# Fitting a nanobody to the helices and loop of a HIG1 domain protein

This site posed a problem of mixed chemistry. Its helices displayed leucines and aromatic rings alongside charged and amide side chains, and a short loop between them offered exposed backbone. A binder had to cover the greasy surface while leaving the polar groups with partners or access to water.

The target was a HIG1 domain-containing protein from Methylobacteriaceae, possibly one domain of it, and the binder was a 125-residue nanobody. All structures and binding changes described here were computed with a model, and none was measured.

Target sequence: MSKFTYGAASFAGGVLLMLYVAQLAHKATKLGHSISHFMITDNWQITVAAAVMMIAGYQIMMKAKKEA

Starting nanobody: QVQLQESGGGLVQPGGSLRLSCAASGFTNGKYYMGWFRQAPGKEREFVAASSSRSGYTNYADSVKGRFTISTDNAKNTVYLQMNSLNSGDTAVYYCAALVLRPRFSVFLGFEEYWGQGTQVTVSS

Co-folded model of the target and the binder:
């Protein structure tokens, strides 16, 4: 499996995880809670993991394209 | 399963005070995102106040700011709503609601939504 493919998988996985935690935050707003408080204060571990996957995946993709 | 039980409702004169309680039973290890809602006859249910079980986060509807105070007793898994300076516009059935996030029982975080049965608050002169 190519470096580009590993990078793309990491980026896509990060995006899906970010969408998932945002969906949970949206459900919390129905009970009057803040999206930012939910994602950054209460559940930062998931949010950070998703962001790291997106950033690392993008960087791997760009390096693979440059080396090709 | 988590069950929510409201208490403390009743009849009160304008300007009076009541303290509502929402006790969670069937406790699980998780994060609770709590809210108070109310529904007057012929009206849609409206948000009143919110609190988080692990942080000092609170939020209030504009119509109750300065008069209502939400607080928690984490040892009892109980959320309180102190209602002061009550007026006839506060007459409603008050509901407690919770979203429970359970990080320990599955590979993925999931929300479970729970509602209490409601407690009547009546403000009449």
């Amino acid at each position: 499996m190519s470096k580009f493919t590993y990078g793309a998988a990491s980026f896509a996985g990060g995006v899906l995880l970010m969408l998932y935690v945002a969906q949970l935050a949206h459900k919390a707003t129905k009970l009057g809670h803040s999206i930012s408080h939910f994602m950054i204060t209460d559940n930062w571990q998931i949010t950070v993991a998703a962001a790291v996957m997106m950033i690392a995946g993008y960087q791997i993709m760009m390096k693979a394209k440059k080396e090709a | 399963q988590v069950q929510l039980q409201e208490s403390g409702g009743g009849l009160v004169q304008p300007g009076g005070s009541l303290r509502l309680s929402c006790a969670a039973s069937g406790f699980t290890n998780g994060k609770y995102y709590m809210g108070w809602f109310r529904q007057a006859p012929g009206k849609e249910r409206e948000f009143v106040a919110a609190s988080s079980s692990r942080s000092g986060y609170t939020n209030y509807a504009d119509s109750v700011k300065g008069r209502f105070t939400i607080s928690t007793d984490n040892a009892k898994n109980t959320v309180y709503l102190q209602m002061n300076s009550l007026n006839s516009g506060d007459t409603a059935v008050y509901y407690c609601a919770a979203l429970v996030l359970r990080p320990r029982f599955s590979v993925f975080l999931g929300f479970e939504e729970y509602w209490g049965q409601g407690t009547q608050v009546t403000v009449s002169s």

Residues are numbered sequentially along each chain, without an antibody numbering scheme. In the starting model, the nanobody's CDR1 and CDR2 loops met the target's loop and the helix after it, while CDR3 lay along the preceding helix. Each round applied replacements to the parent sequence, the best design up to that point, and was compared with it.

## CDR3 and the neighbouring CDR2

Round 1 made the replacement G110L in CDR3, where the glycine only grazed target Tyr20. The variant was predicted to bind more tightly and became the parent sequence. Leu110 made no persistent contact with the target, so direct packing did not explain the gain. Leucine allows fewer backbone conformations than glycine and may have steadied the loop.

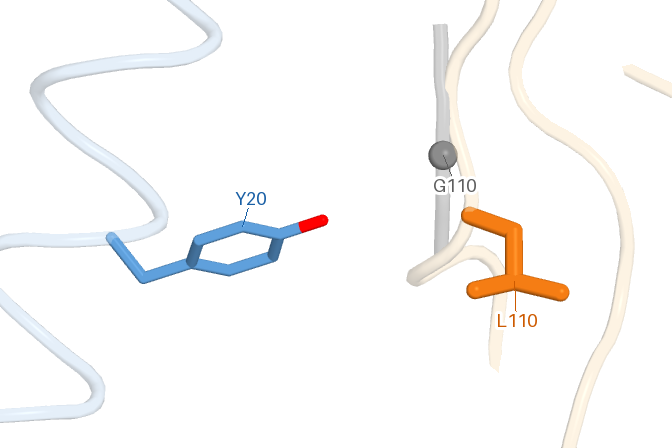
G110L near target Tyr20, with the old side chain gray, the new one orange and target residues blue. Dashes in these pictures mark polar contacts in a single prediction; the text counts only contacts that most of the models share.

Round 2 combined Y57W, L99Y, L101F and F108V. Binder Tyr57 had hydrogen-bonded to the backbone of target Gly32 and Ser34 and rested against His33, Ser34 and His37. Leu99 lay on target Lys27 and Ala28, Leu101 lay on target Phe38, and Phe108 had no regular partner. The variant scored far below the parent sequence and could not be placed reliably on the target. Larger rings may have crowded the interface, though no single replacement could be blamed.

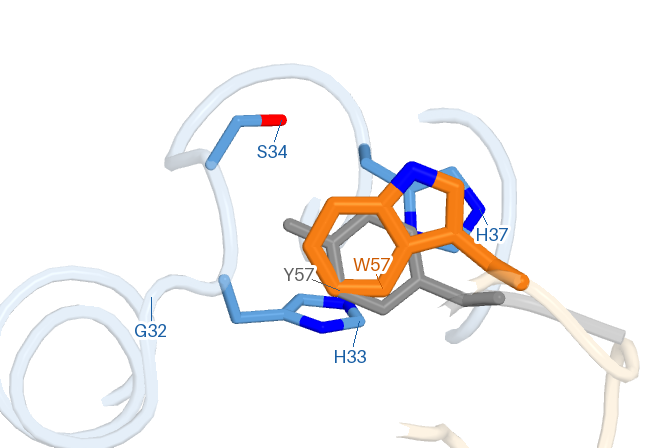
Y57W beside target Gly32, His33, Ser34 and His37.

Round 3 tested V107T, at a CDR3 valine with no lasting target contact. This replacement was expected to hurt and was dropped. Threonine made no lasting contact either, leaving the loss unexplained by the interface. It resembles valine in shape, so its added polarity may have mattered to the loop itself.

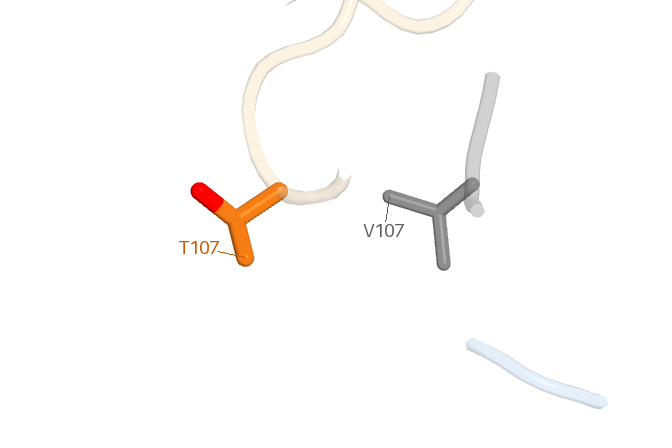
V107T, with no target residue near enough to be drawn.

Round 4 brought together S55R, F105S and L109Y. In the binder, Ser55 brushed target His37 and Asp42, Phe105 had no consistent contact, and Leu109 packed against target Ile46 while its backbone hydrogen-bonded to target Tyr20. The modelled interaction got weaker, and the parent sequence stayed. Yet Arg55 formed a salt bridge with target Asp42, Tyr109 kept the leucine's contacts, and Phe108 settled onto target Tyr20. Ser105 remained unengaged. These apparently favorable contacts did not account for the decline.

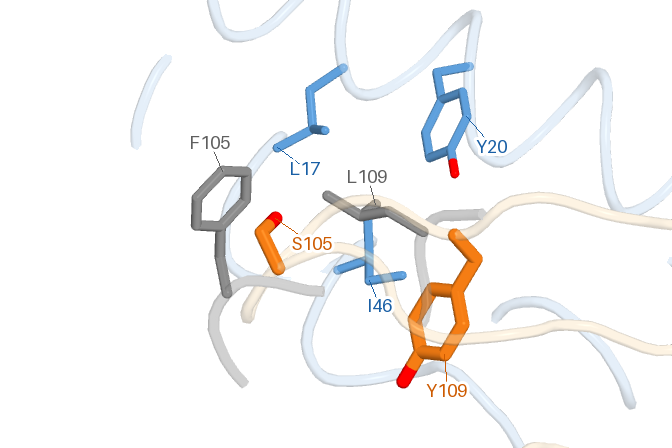
L109Y and F105S with target Leu17, Tyr20 and Ile46.

## CDR1 and the loops around it

Round 5 introduced M34F in CDR1, where the methionine's backbone hydrogen-bonded to target His33. The variant scored above the parent sequence and took its place. Phe34 kept that bond, while binder Ser51 lost its own backbone bond to the same histidine. The contacts thus offered no explanation. This side chain usually points into a nanobody's core, so phenylalanine may have supported the binding surface from within.

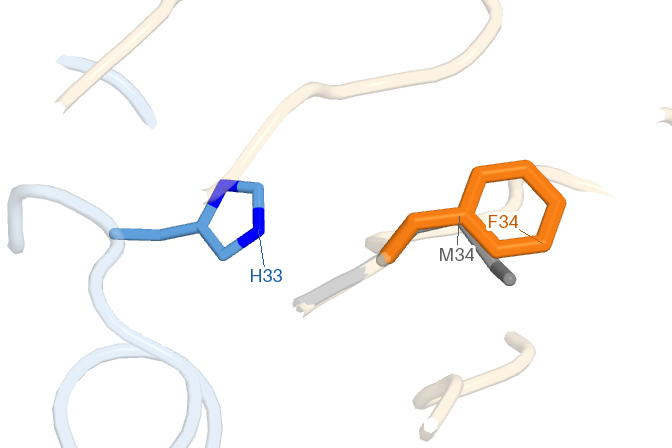
M34F next to target His33.

Round 6 comprised Y33L, L99I, L101R and L109F. Binder Tyr33 had lain against target His33, Phe38 and Asp42 and hydrogen-bonded to Asp42 and Asn43. Leu99 touched target Ala28, Leu101 touched target Leu24 and Phe38, and Leu109 still engaged target Tyr20 and Ile46. The design was predicted to bind far more weakly and was discarded, with no trustworthy model of the complex. Losing the tyrosine hydroxyl and putting a charge against a greasy patch were both plausible causes.

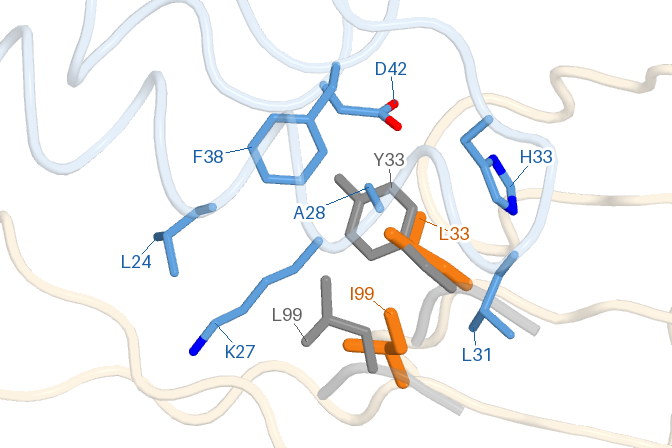
Y33L and L99I among target Leu24, Lys27, Ala28, Leu31, His33, Phe38 and Asp42.

Round 7 joined S55R and L109Y with S106P. Binder Ser55 was now hydrogen-bonded to target His37, Ser106 had no stable partner, and Leu109 retained its backbone bond to target Tyr20 and its packing on Ile46. The combination was predicted to be deleterious and was not kept. Tyr109 preserved the leucine's contacts, but neither Arg55 nor Pro106 held onto the target. The lost bond to target His37 may have contributed, since nothing replaced it.

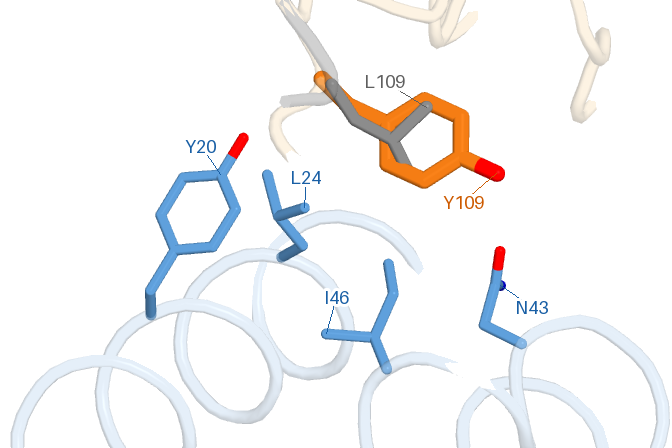
L109Y with target Tyr20, Leu24, Asn43 and Ile46.

## The CDR3 backbone and the pocket for the target loop

Round 8 consisted of G30A, L109Y, F111P and E112P. Binder Gly30 and Glu112 lacked regular contacts, Leu109 met target Tyr20 and Ile46, and Phe111 covered target Leu24 and Lys27. The modelled interaction got stronger, and all four replacements entered the parent sequence. Pro111 packed on target Leu24 and accepted a backbone hydrogen bond from Lys27, which Pro112 lightly touched. Tyr109 kept only its backbone bond, and Ala30 remained unengaged. Meanwhile, binder Leu110 came to rest on target Tyr20, Gln23 and Leu24. Prolines restrict backbone motion and may have shaped CDR3 to fit the helix, although the credit belonged to the whole set.

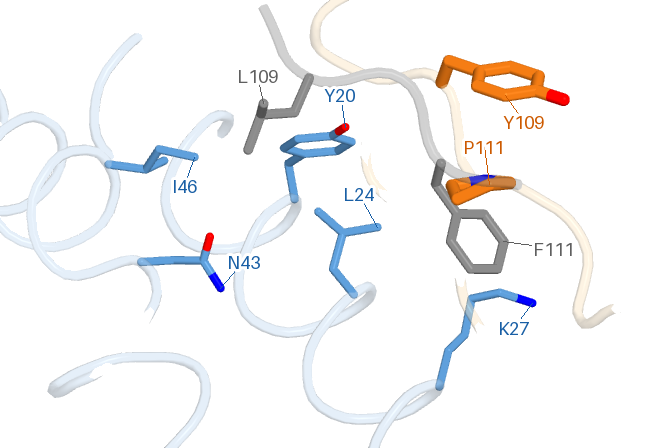
F111P and L109Y near target Tyr20, Leu24, Lys27, Asn43 and Ile46.

Round 9 applied S51T, S52D, L99G and Y109W. Both binder serines skimmed target His33, and Ser52 also approached target Asp42. Leu99 packed on target Lys27 and Ala28, while Tyr109 made its backbone bond to target Tyr20. These replacements were expected to hurt greatly and were rejected. No dependable binding arrangement emerged. Asp52 may have repelled target Asp42, and glycine at 99 would have removed a side chain that covered the helix.

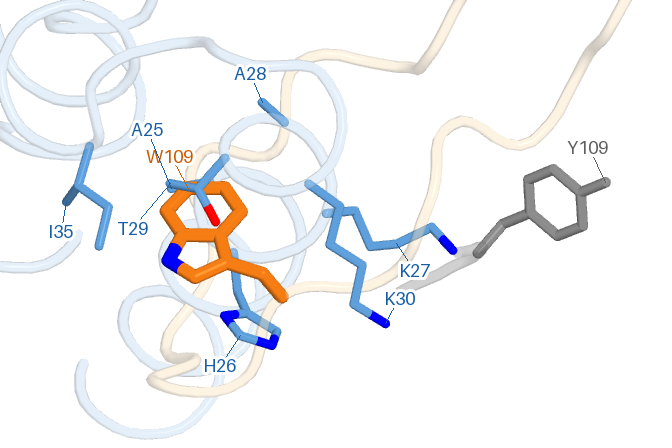
Y109W with target Ala25, His26, Lys27, Ala28, Thr29, Lys30 and Ile35.

In round 10, the replacements were A50R, S51N and L101F. Binder Ala50 sat against target Gly32 and His33, Ser51 barely reached that histidine, and Leu101 lay on target Leu24 and Phe38. The variant scored far below the parent sequence, which was retained, and its position on the target was uncertain. A long, charged arginine probably fitted poorly where a methyl group had met the loop, but its effect was not isolated.

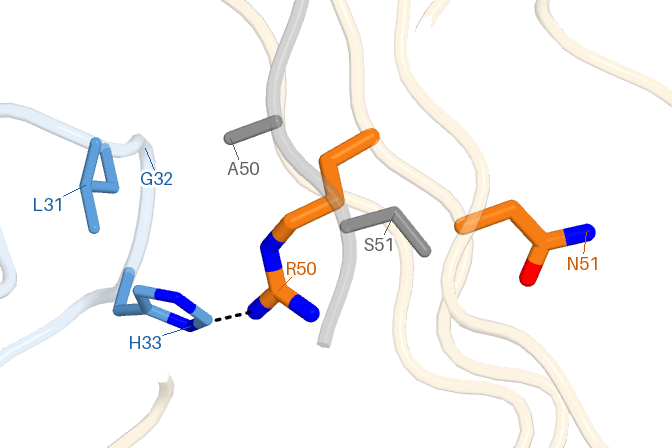
A50R and S51N beside target Leu31, Gly32 and His33.

## The Asp42 edge and the leucine-rich helix

Round 11 examined S55R alone, at a serine making only glancing contact with target His37 and Asp42. It was predicted to be neutral and was not carried forward. Arg55 nevertheless packed against target Asp42 and formed a salt bridge with it. Charge pairs can gain little overall, because both partners give up water and the long arginine loses mobility, and that may have happened here.

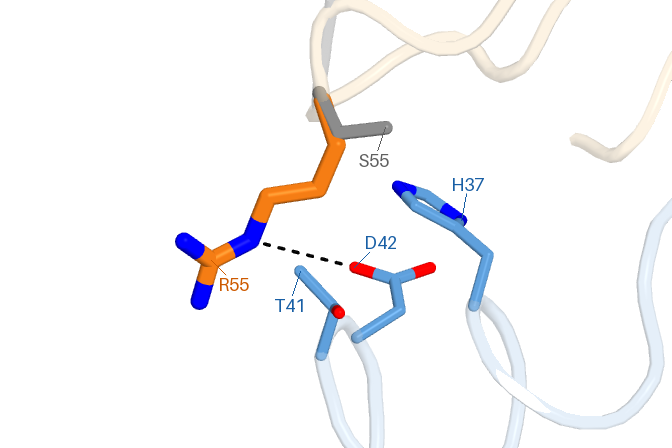
S55R with target His37, Thr41 and Asp42.

Round 12 grouped F34V, A97D and L110E. Binder Phe34 supplied a backbone bond to target His33, Ala97 touched target Leu31, and Leu110 spanned target Tyr20, Gln23 and Leu24. The modelled interaction became much weaker, so the parent sequence stood. Val34 kept the backbone bond, Asp97 lay against target Leu31, and Glu110 lost the helix contacts. New hydrogen bonds from binder Ser51 and Ser52, to target His33 and Asp42 respectively, did not compensate. Placing carboxylates at largely nonpolar surfaces was a likely cost, and the smaller residue at 34 may have added to it.

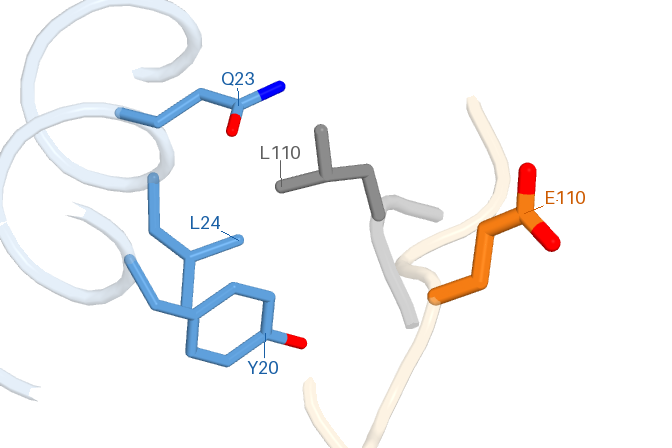
L110E by target Tyr20, Gln23 and Leu24.

Round 13 tried Y33Q, S51N, A97I and L110Y. Binder Tyr33 had packed on target His33, Phe38 and Asp42 and bonded to Asp42 and Asn43. Ser51 grazed target His33, Ala97 met target Leu31, and Leu110 covered target Tyr20, Gln23 and Leu24. The set was predicted to be strongly deleterious and was abandoned, having yielded no convincing complex. Glutamine can hydrogen-bond but lacks tyrosine's broad ring, and the larger residues at 97 and 110 may not have fitted.

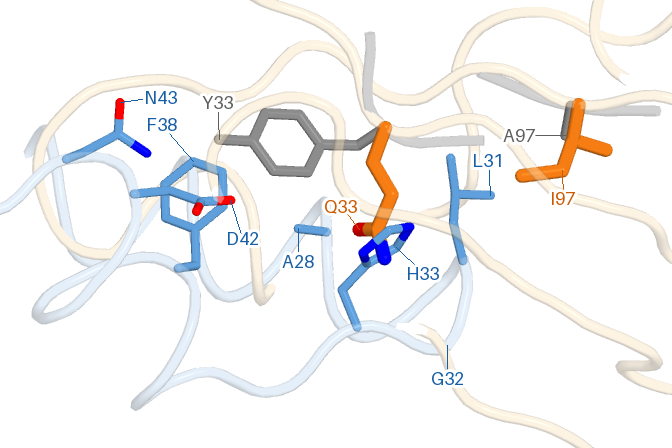
Y33Q and A97I among target Ala28, Leu31, Gly32, His33, Phe38, Asp42 and Asn43.

Round 14 combined R54G, S55R and S106P. Binder Arg54 had no steady partner, Ser55 lightly touched target His37 and Asp42, and Ser106 just reached target Tyr20. The variant was predicted to bind more tightly and became the parent sequence. Arg55 packed on target Asp42, formed the salt bridge and added a backbone hydrogen bond to target His37. Gly54 and Pro106 made no lasting contacts, but binder Phe108 gained one with target Leu17. Since S55R alone had been neutral, its companions apparently mattered. Glycine may have let CDR2 adjust, or proline may have repositioned CDR3.

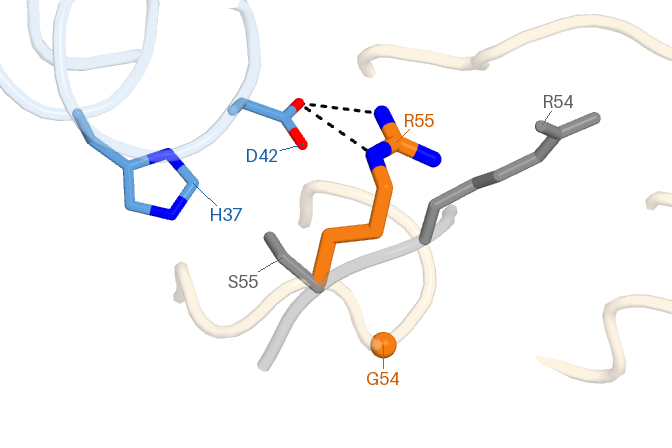
S55R and R54G near target His37 and Asp42.

## The aromatic and aliphatic contacts of CDR1 and CDR3

Round 15 introduced F34I, F105S and L110E. Binder Phe34 had its backbone bond to target His33, Phe105 brushed target Tyr20, and Leu110 rested on target Tyr20, Gln23 and Leu24. The design scored far below the parent sequence and was set aside, with no reliable placement. As in round 12, a charge at 110 accompanied a branched residue at 34, so lost helix packing and altered core support could not be told apart.

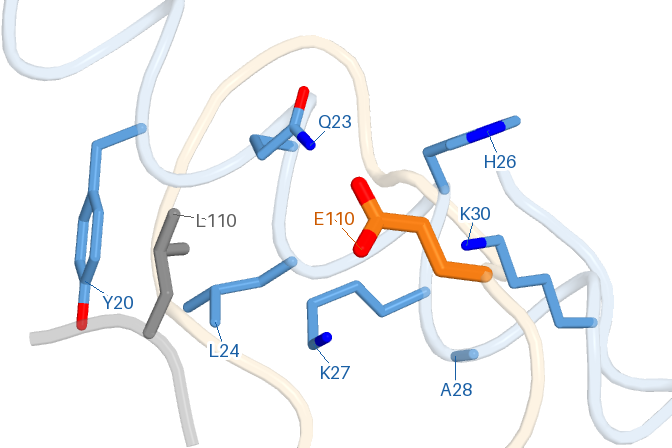
L110E with target Tyr20, Gln23, Leu24, His26, Lys27, Ala28 and Lys30.

Round 16 made Y33I, L99F, L101E and P111T. Binder Tyr33 engaged target His33, Phe38, Asp42 and Asn43. Leu99 lay on target Lys27 and Ala28, Leu101 on target Leu24 and Phe38, and Pro111 on target Leu24, with a backbone bond to Lys27. The variant was predicted to bind far more weakly and was not adopted. Without a credible complex, the cause remained open, but isoleucine could not supply tyrosine's hydrogen bonds, and glutamate probably suited the nonpolar patch poorly.

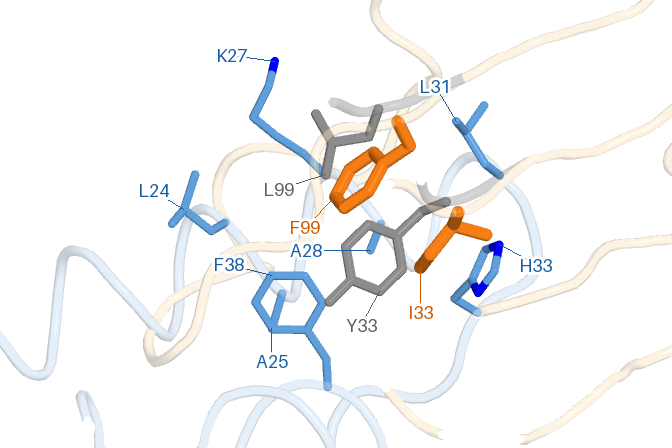
Y33I and L99F amid target Leu24, Ala25, Lys27, Ala28, Leu31, His33 and Phe38.

## The assembled interface

The best design came from round 14 and carried G30A, M34F, R54G, S55R, S106P, L109Y, G110L, F111P and E112P. It scored far above the starting nanobody, and its interface was predicted with confidence.

Final nanobody: QVQLQESGGGLVQPGGSLRLSCAASGFTNAKYYFGWFRQAPGKEREFVAASSSGRGYTNYADSVKGRFTISTDNAKNTVYLQMNSLNSGDTAVYYCAALVLRPRFPVFYLPPEYWGQGTQVTVSS

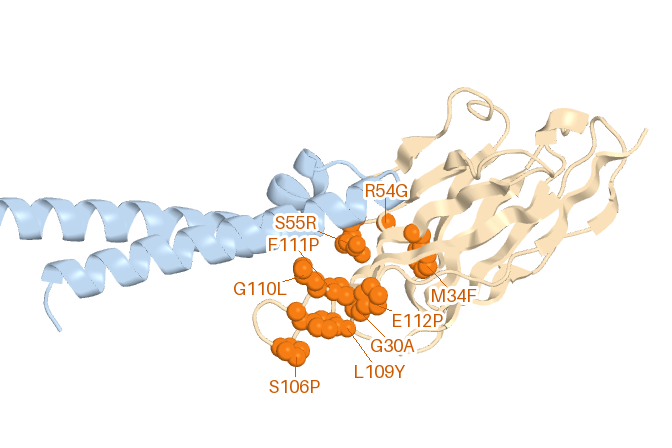
The whole final complex, with the target pale blue, the binder pale orange and side chains that differ from the start as orange spheres.

Along the target helix from Leu16 to Leu31, the predictions favored nonpolar cover: binder Phe108 on Leu16, Leu17 and Tyr20, Leu110 on Tyr20, Gln23 and Leu24, Pro111 on Leu24, and Leu99 on Lys27 and Ala28. Binder Leu101 bridged target Leu24 and Phe38, while Ala97 and framework Phe37 met target Leu31. Target Lys27 found polar partners in the binder's Pro111 backbone and Glu113.

Around the target's loop, the favored arrangement was a small binder Ala50, with Tyr57 and Asn59 bonding to the backbone of target Gly32. At target Asp42 and Asn43, binder Tyr33 supplied both ring packing and hydrogen bonds, assisted by Lys31. Arg55 was part of a predicted gain only alongside Gly54 and Pro106. Phe34 and Val107 were also preferred, although neither side chain made steady target contact.

The predictions argued against charges at binder positions 50, 97, 101 and 110, against replacing Tyr33, and against reshaping Leu99 or Leu101. Those warnings came from grouped replacements, so they were less certain for any single position. Overall, the model favored well-fitted nonpolar side chains over the greasy surfaces, tyrosines where packing and hydrogen bonding coincided, and charges only beside an oppositely charged or polar partner.